# Mutations in a minibinder against tail fiber assembly protein p37

The target is tail fiber assembly protein p37 from Enterobacteriaceae.

Target sequence: MVKRIYTADEQQQQAESQKVALLSEAESVIQPLERAVRLNMAMDEERTRLESWERYSVLVSRVDTANPEWPQKPE

Starting minibinder: SLLMIKIIIHTIINLSKKNPKIKKEAKKLYKKVEKRGASEKDRKALKKLIKKLAKKMNVPQNLIQQLRALLPS

All structures and outcomes described here are computed, and none is measured.

## Q66I

Predicted affinity following Q66I turns out lower than that of the starting design. Q66, in the binder's fourth helix, lies against target S17 and hydrogen bonds to it, including to its backbone. The isoleucine side chain cannot form such bonds, which may contribute, but the variant is placed too uncertainly to show its contacts.

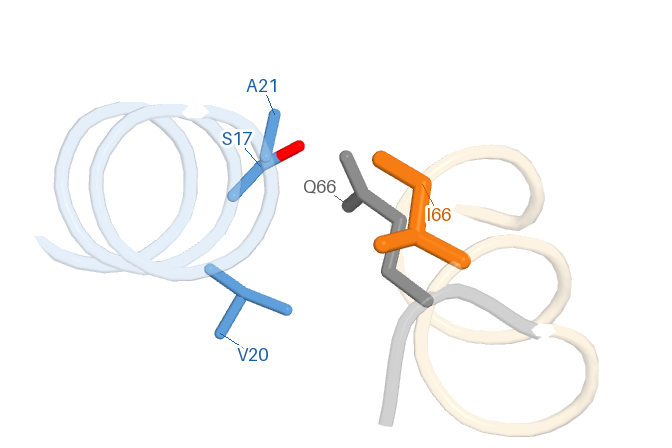
Q66I beside target S17, V20 and A21, with the old side chain gray, the new one orange and target residues blue. Throughout, dashed lines are the polar contacts of just the one model drawn; a bond that most other predictions lack is treated as absent in the text.

## L3F + M57V

What L3F + M57V produces is tighter predicted binding. In the binder's first helix, L3 has no stable contact, whereas F3 reaches target L23, S57 and S61. Binder position 57, in a loop, makes no stable contact with either side chain. The larger aromatic surface is the likelier cause, although it is not tested alone. Both mutations are carried forward.

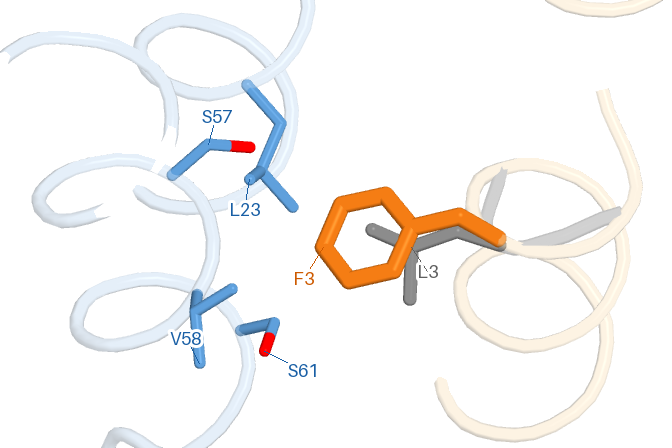
L3F with target L23, S57, V58 and S61.

## L15N + N62L + Q66S

The computed affinity of L15N + N62L + Q66S falls far behind that of the best design so far. Beforehand, binder L15 in the first helix rests on target Q13, while N62 and Q66 in the fourth both hydrogen bond to target S17. The variant has no reliable placement. Altering three contacting residues at once plausibly removes too much support, but their shares cannot be separated.

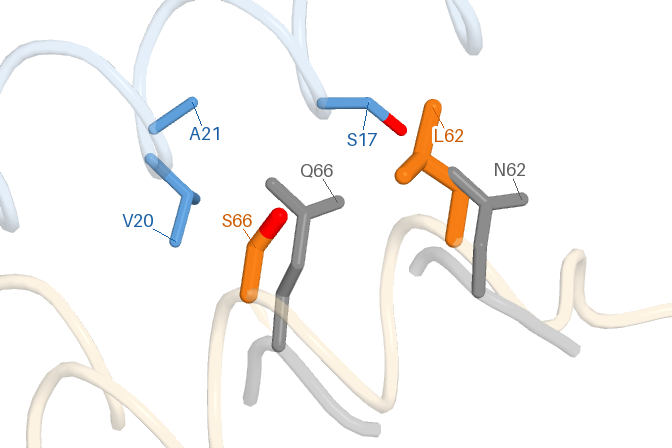
Q66S and N62L near target S17, V20 and A21.

## F3L + N58T

The modelled effect of F3L + N58T on target engagement is a large reduction, and no dependable complex emerges. F3L removes the ring that meets target L23, while N58T alters a binder loop residue whose backbone hydrogen bonds to target Q13. Since the starting design docks with L3, suspicion also falls on threonine, whose branched side chain may disfavor the loop's conformation.

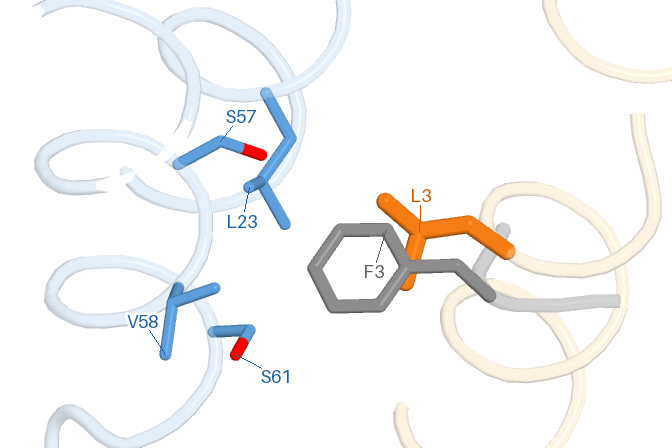
F3L with target L23, S57, V58 and S61.

## Q66I on the L3F + M57V background

With Q66I, the complex is predicted to bind less tightly than the best design so far. This time the contacts can be read: I66 keeps glutamine's contact with target V20 but loses S17 altogether. Nonpolar contact with the valine alone appears to be insufficient compensation.

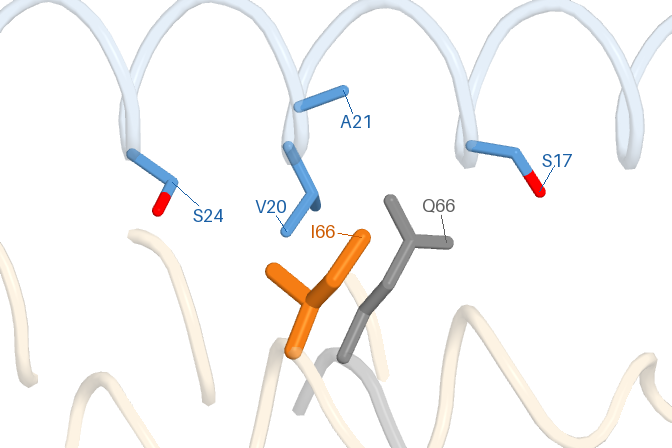
Q66I with target S17, V20, A21 and S24.

## N58K + P60Q

Predicted affinity following N58K + P60Q turns out higher. Binder K58 retains the backbone hydrogen bond to target Q13. Where P60 only grazes that residue, Q60 lies against it and adds a second backbone hydrogen bond. Unlike proline, glutamine has a backbone NH to donate, which may help explain the gain, though neither mutation is isolated.

Binder L63 also gains contact with Q13, while binder I7 leaves target S61 and binder K18 loses its salt bridge to target D9. Both mutations are kept.

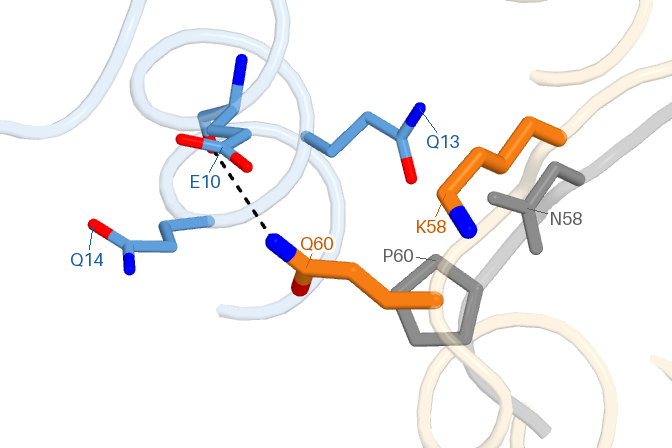
P60Q and N58K beside target E10, Q13 and Q14.

## R36Y + L70N

R36Y + L70N leaves predicted binding essentially unaltered. Position 36, in the binder's second helix, has no stable contact before or after. In the fourth helix, L70 only brushes target V20 and S24, whereas N70 hydrogen bonds to S24. Binder N62 meanwhile loses its bond to target S17, perhaps offsetting the new one. Neither mutation is retained.

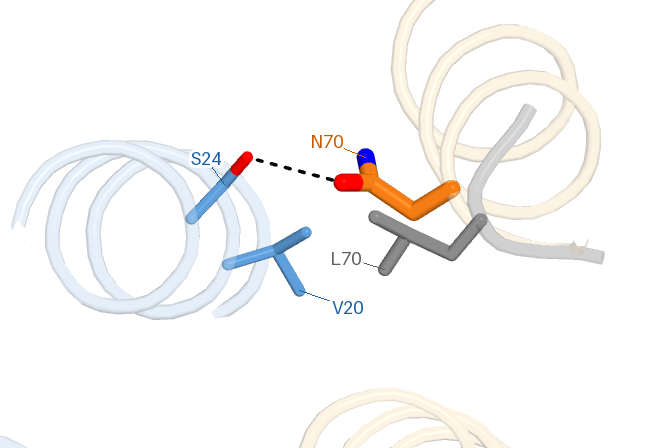
L70N with target V20 and S24.

## Q60P + Q66P

The computed affinity of Q60P + Q66P comes out far behind that of the best design so far, and the binder cannot be positioned with confidence. The replaced glutamines hydrogen bond to target Q13 and S17, respectively. Earlier designs dock with P60, so the more probable disruption is P66, which puts a helix-breaking residue within the fourth helix.

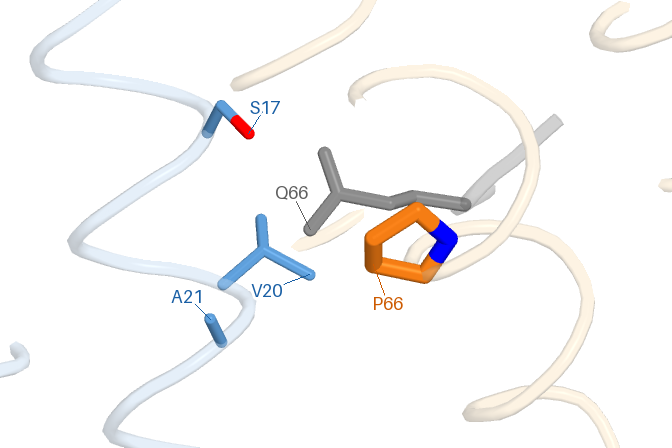
Q66P near target S17, V20 and A21.

## Q66L

Q66L reduces modelled target engagement. Leucine stays against target S17 and V20 but gives up glutamine's hydrogen bonds. Binder N62 also loses its bond to S17, and binder N14 no longer rests on target E16. New contacts from binder F3, T11 and V59 to target E27, V20 and Q13, respectively, seem not to make up for leaving the serine without these polar partners.

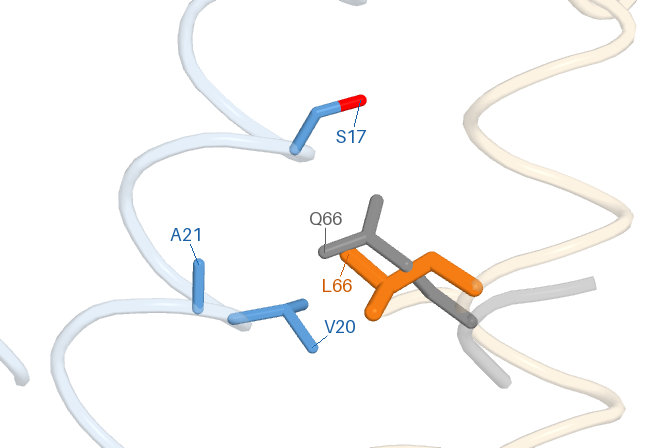
Q66L with target S17, V20 and A21.

## F3I + Q66R

The F3I + Q66R complex is expected to be weaker than that of the best design so far. Binder I3 contacts target E27 instead of L23. R66 still touches target V20 and hydrogen bonds to S17, but the bond to the serine's backbone disappears, as does the one from binder N62. Binder T11 shifts from target E16 to V20. Either the lost aromatic contact or the thinner bonding around S17 could be responsible.

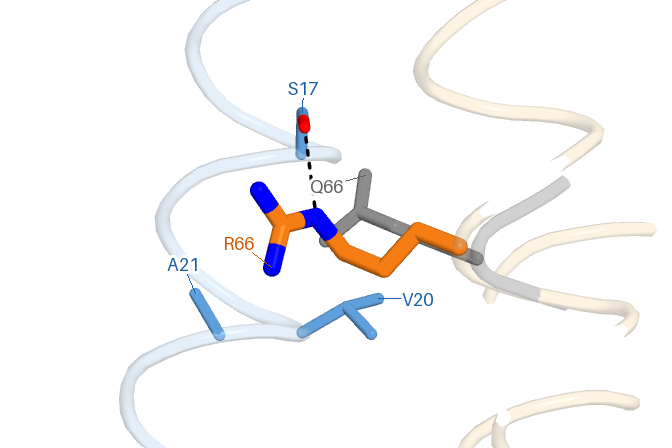
Q66R with target S17, V20 and A21.

## N14R

Predicted affinity following N14R turns out higher. In the binder's first helix, N14 lies against target E16 and hydrogen bonds to it. Arginine preserves the packing and forms a salt bridge with the carboxylate. This charge pairing appears to outweigh both the nearby positive charge of target K19 and the loss of two contacts, binder T11 with E16 and binder L63 with target Q13. N14R is carried forward.

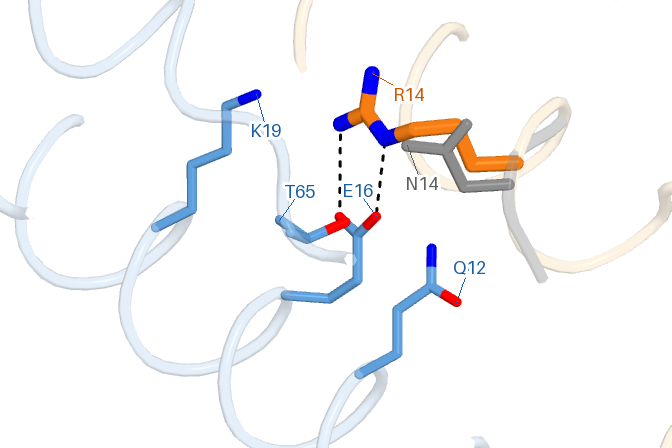
N14R among target Q12, E16, K19 and T65.

## K51R + L70N

K51R + L70N produces about the same predicted binding as the best design so far. Position 51, in the binder's third helix, has no stable contact as either residue, and N70 again hydrogen bonds to target S24. Binder T11 and L63 regain target E16 and Q13, but binder M4 loses target E27. The exchanges seem to balance, and the variant is set aside.

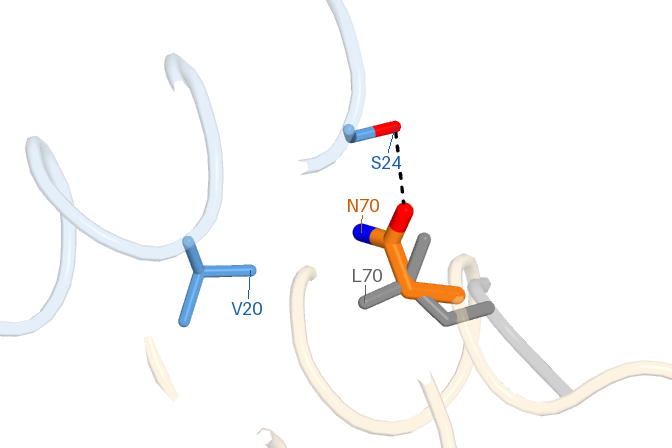
L70N beside target V20 and S24.

## F3S + V59T + L70N

In computed affinity, F3S + V59T + L70N comes out behind the best design so far. Binder S3 scarcely reaches target L23, and T59 loses the valine's slight contact with target Q13, although N70 touches target V20 and bonds to S24.

The first helix also rearranges its contacts: binder I7 trades target L23 for K19 and S61, and binder M4 trades target E27 for V20. Because L70N is neutral in two other pairings, the uncovering of hydrophobic L23 is a plausible cause, though V59T may contribute.

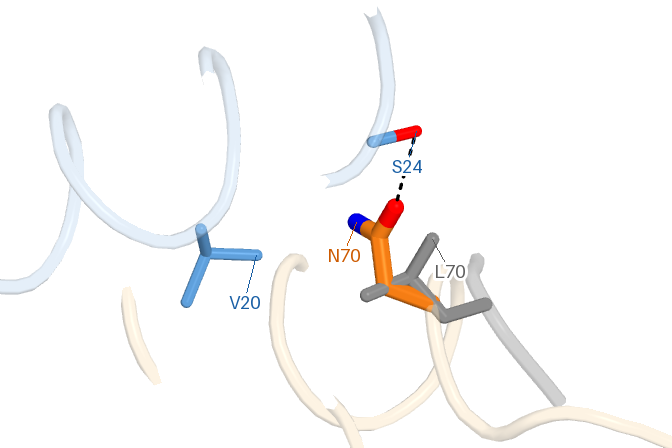
L70N near target V20 and S24.

## R14F + K17L

Modelled target engagement drops sharply with R14F + K17L, leaving no trustworthy binding geometry. Phenylalanine cannot reproduce the salt bridge from binder R14 to target E16, and a nonpolar ring is a poor partner for a carboxylate. Binder K17, in a loop, has only a marginal contact with target Q12, so R14F is the likelier cause, without being isolated.

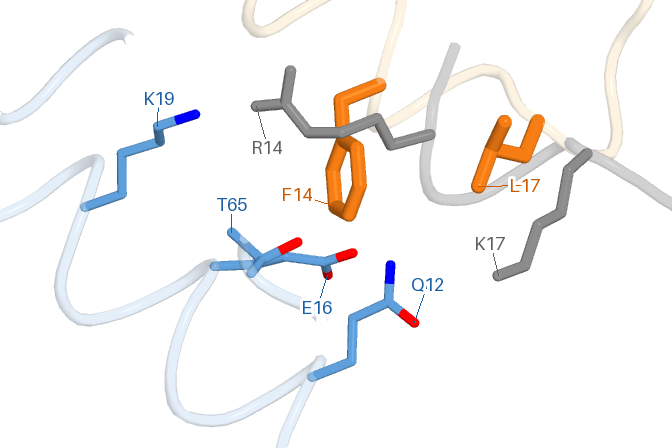
R14F and K17L near target Q12, E16, K19 and T65.

## I7K + N62D

The I7K + N62D complex is predicted to be far weaker than that of the best design so far, and its arrangement is unresolved. I7K puts a charge where the binder meets hydrophobic target L23. N62D replaces an amide that hydrogen bonds to target S17 with a carboxylate, on a target helix that also carries acidic E16. Either mismatch could account for the loss.

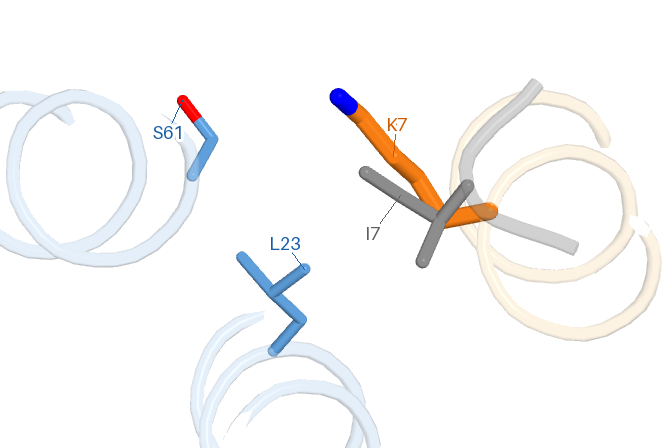
I7K with target L23 and S61.

## K32R + Q66L + L70N

Predicted affinity following K32R + Q66L + L70N turns out higher. Position 32, in the binder's second helix, has no stable contact before or after. L66 lies against target S17 and V20 without glutamine's hydrogen bonds, N70 bonds to target S24, and binder T11 and L63 recover target E16 and Q13.

Earlier, Q66L alone is unfavorable and L70N brings no clear gain. Here binder N62 keeps its bond to S17, which may make leucine affordable. Positions 66 and 70, one helical turn apart, may also cooperate, but K32R and the R14 background prevent a firm attribution. All three mutations are kept.

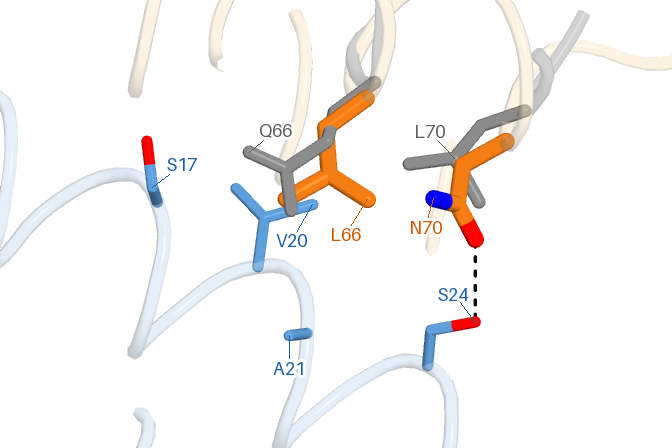
Q66L and L70N with target S17, V20, A21 and S24.

## Q61P

Q61P yields no appreciable change in predicted binding and is not retained. Neither residue makes a stable target contact. Position 61 lies at the start of the binder's fourth helix, where proline is generally easier to accommodate than deeper in.

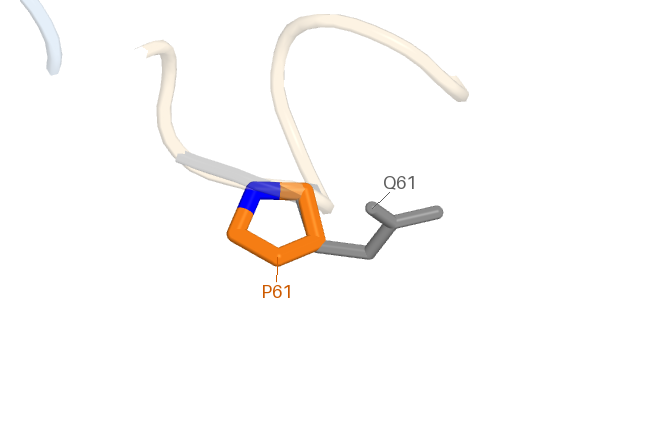
Q61P, with no target residue close enough to be drawn.

## A69K

The computed affinity of A69K comes out about even with that of the best design so far. Although it sits in the binder's fourth helix next to N70, position 69 makes no stable target contact as alanine or lysine, so the added charge presumably finds no partner. The mutation is not kept.

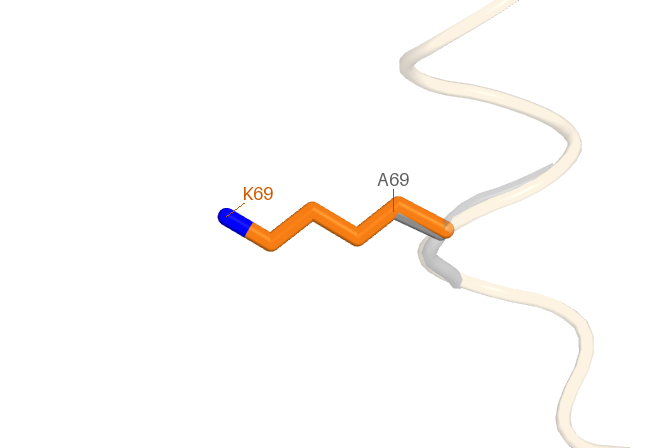
A69K, with no target residue near enough to be shown.

## The final design and what the target favors

The best design overall carries L3F + N14R + K32R + M57V + N58K + P60Q + Q66L + L70N. Its interface is confidently modelled, and it is predicted to bind far better than the starting design.

Final sequence: SLFMIKIIIHTIIRLSKKNPKIKKEAKKLYKRVEKRGASEKDRKALKKLIKKLAKKVKVQQNLIQLLRANLPS

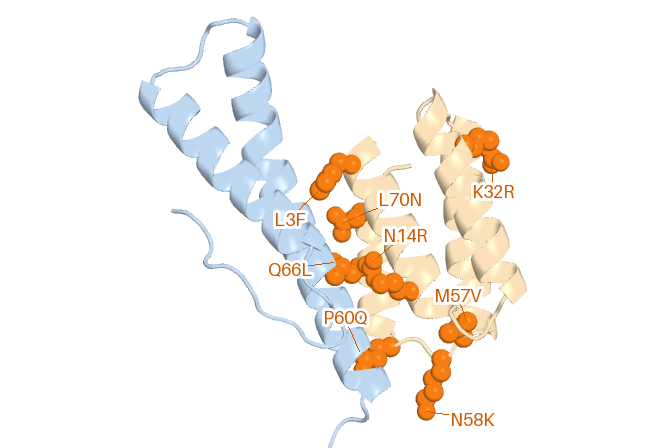
The whole final complex, with the target pale blue, the binder pale orange and side chains that differ from the start as orange spheres.

The predictions favor a binder that follows the target helix from Q13 to E27 and matches its chemistry along the way. Around target L23, they favor nonpolar side chains: F3, M4 and I7 in the binder's first helix. Target E16 is best served by arginine at binder position 14, the one gain traced to a single mutation. Target Q13 takes backbone hydrogen bonds from binder K58 and Q60, with packing from L15 and L63.

Along the binder's fourth helix, the favored arrangement has amides at 62 and 70 bonding to target S17 and S24, with L66 between them against S17 and V20. Leucine is favored only in this combination, and glutamine is otherwise the safer choice at 66. Binder positions 36, 51, 61 and 69 make no stable contact and offer no evident gain in the variants tried.

The predictions argue against stripping S17 of its hydrogen-bonding partners. Less certainly, since these mutations come in groups, they also disfavor a smaller side chain at binder position 3, a charge at 7, a nonpolar residue at 14, threonine at 58, an acid at 62 and proline at 66.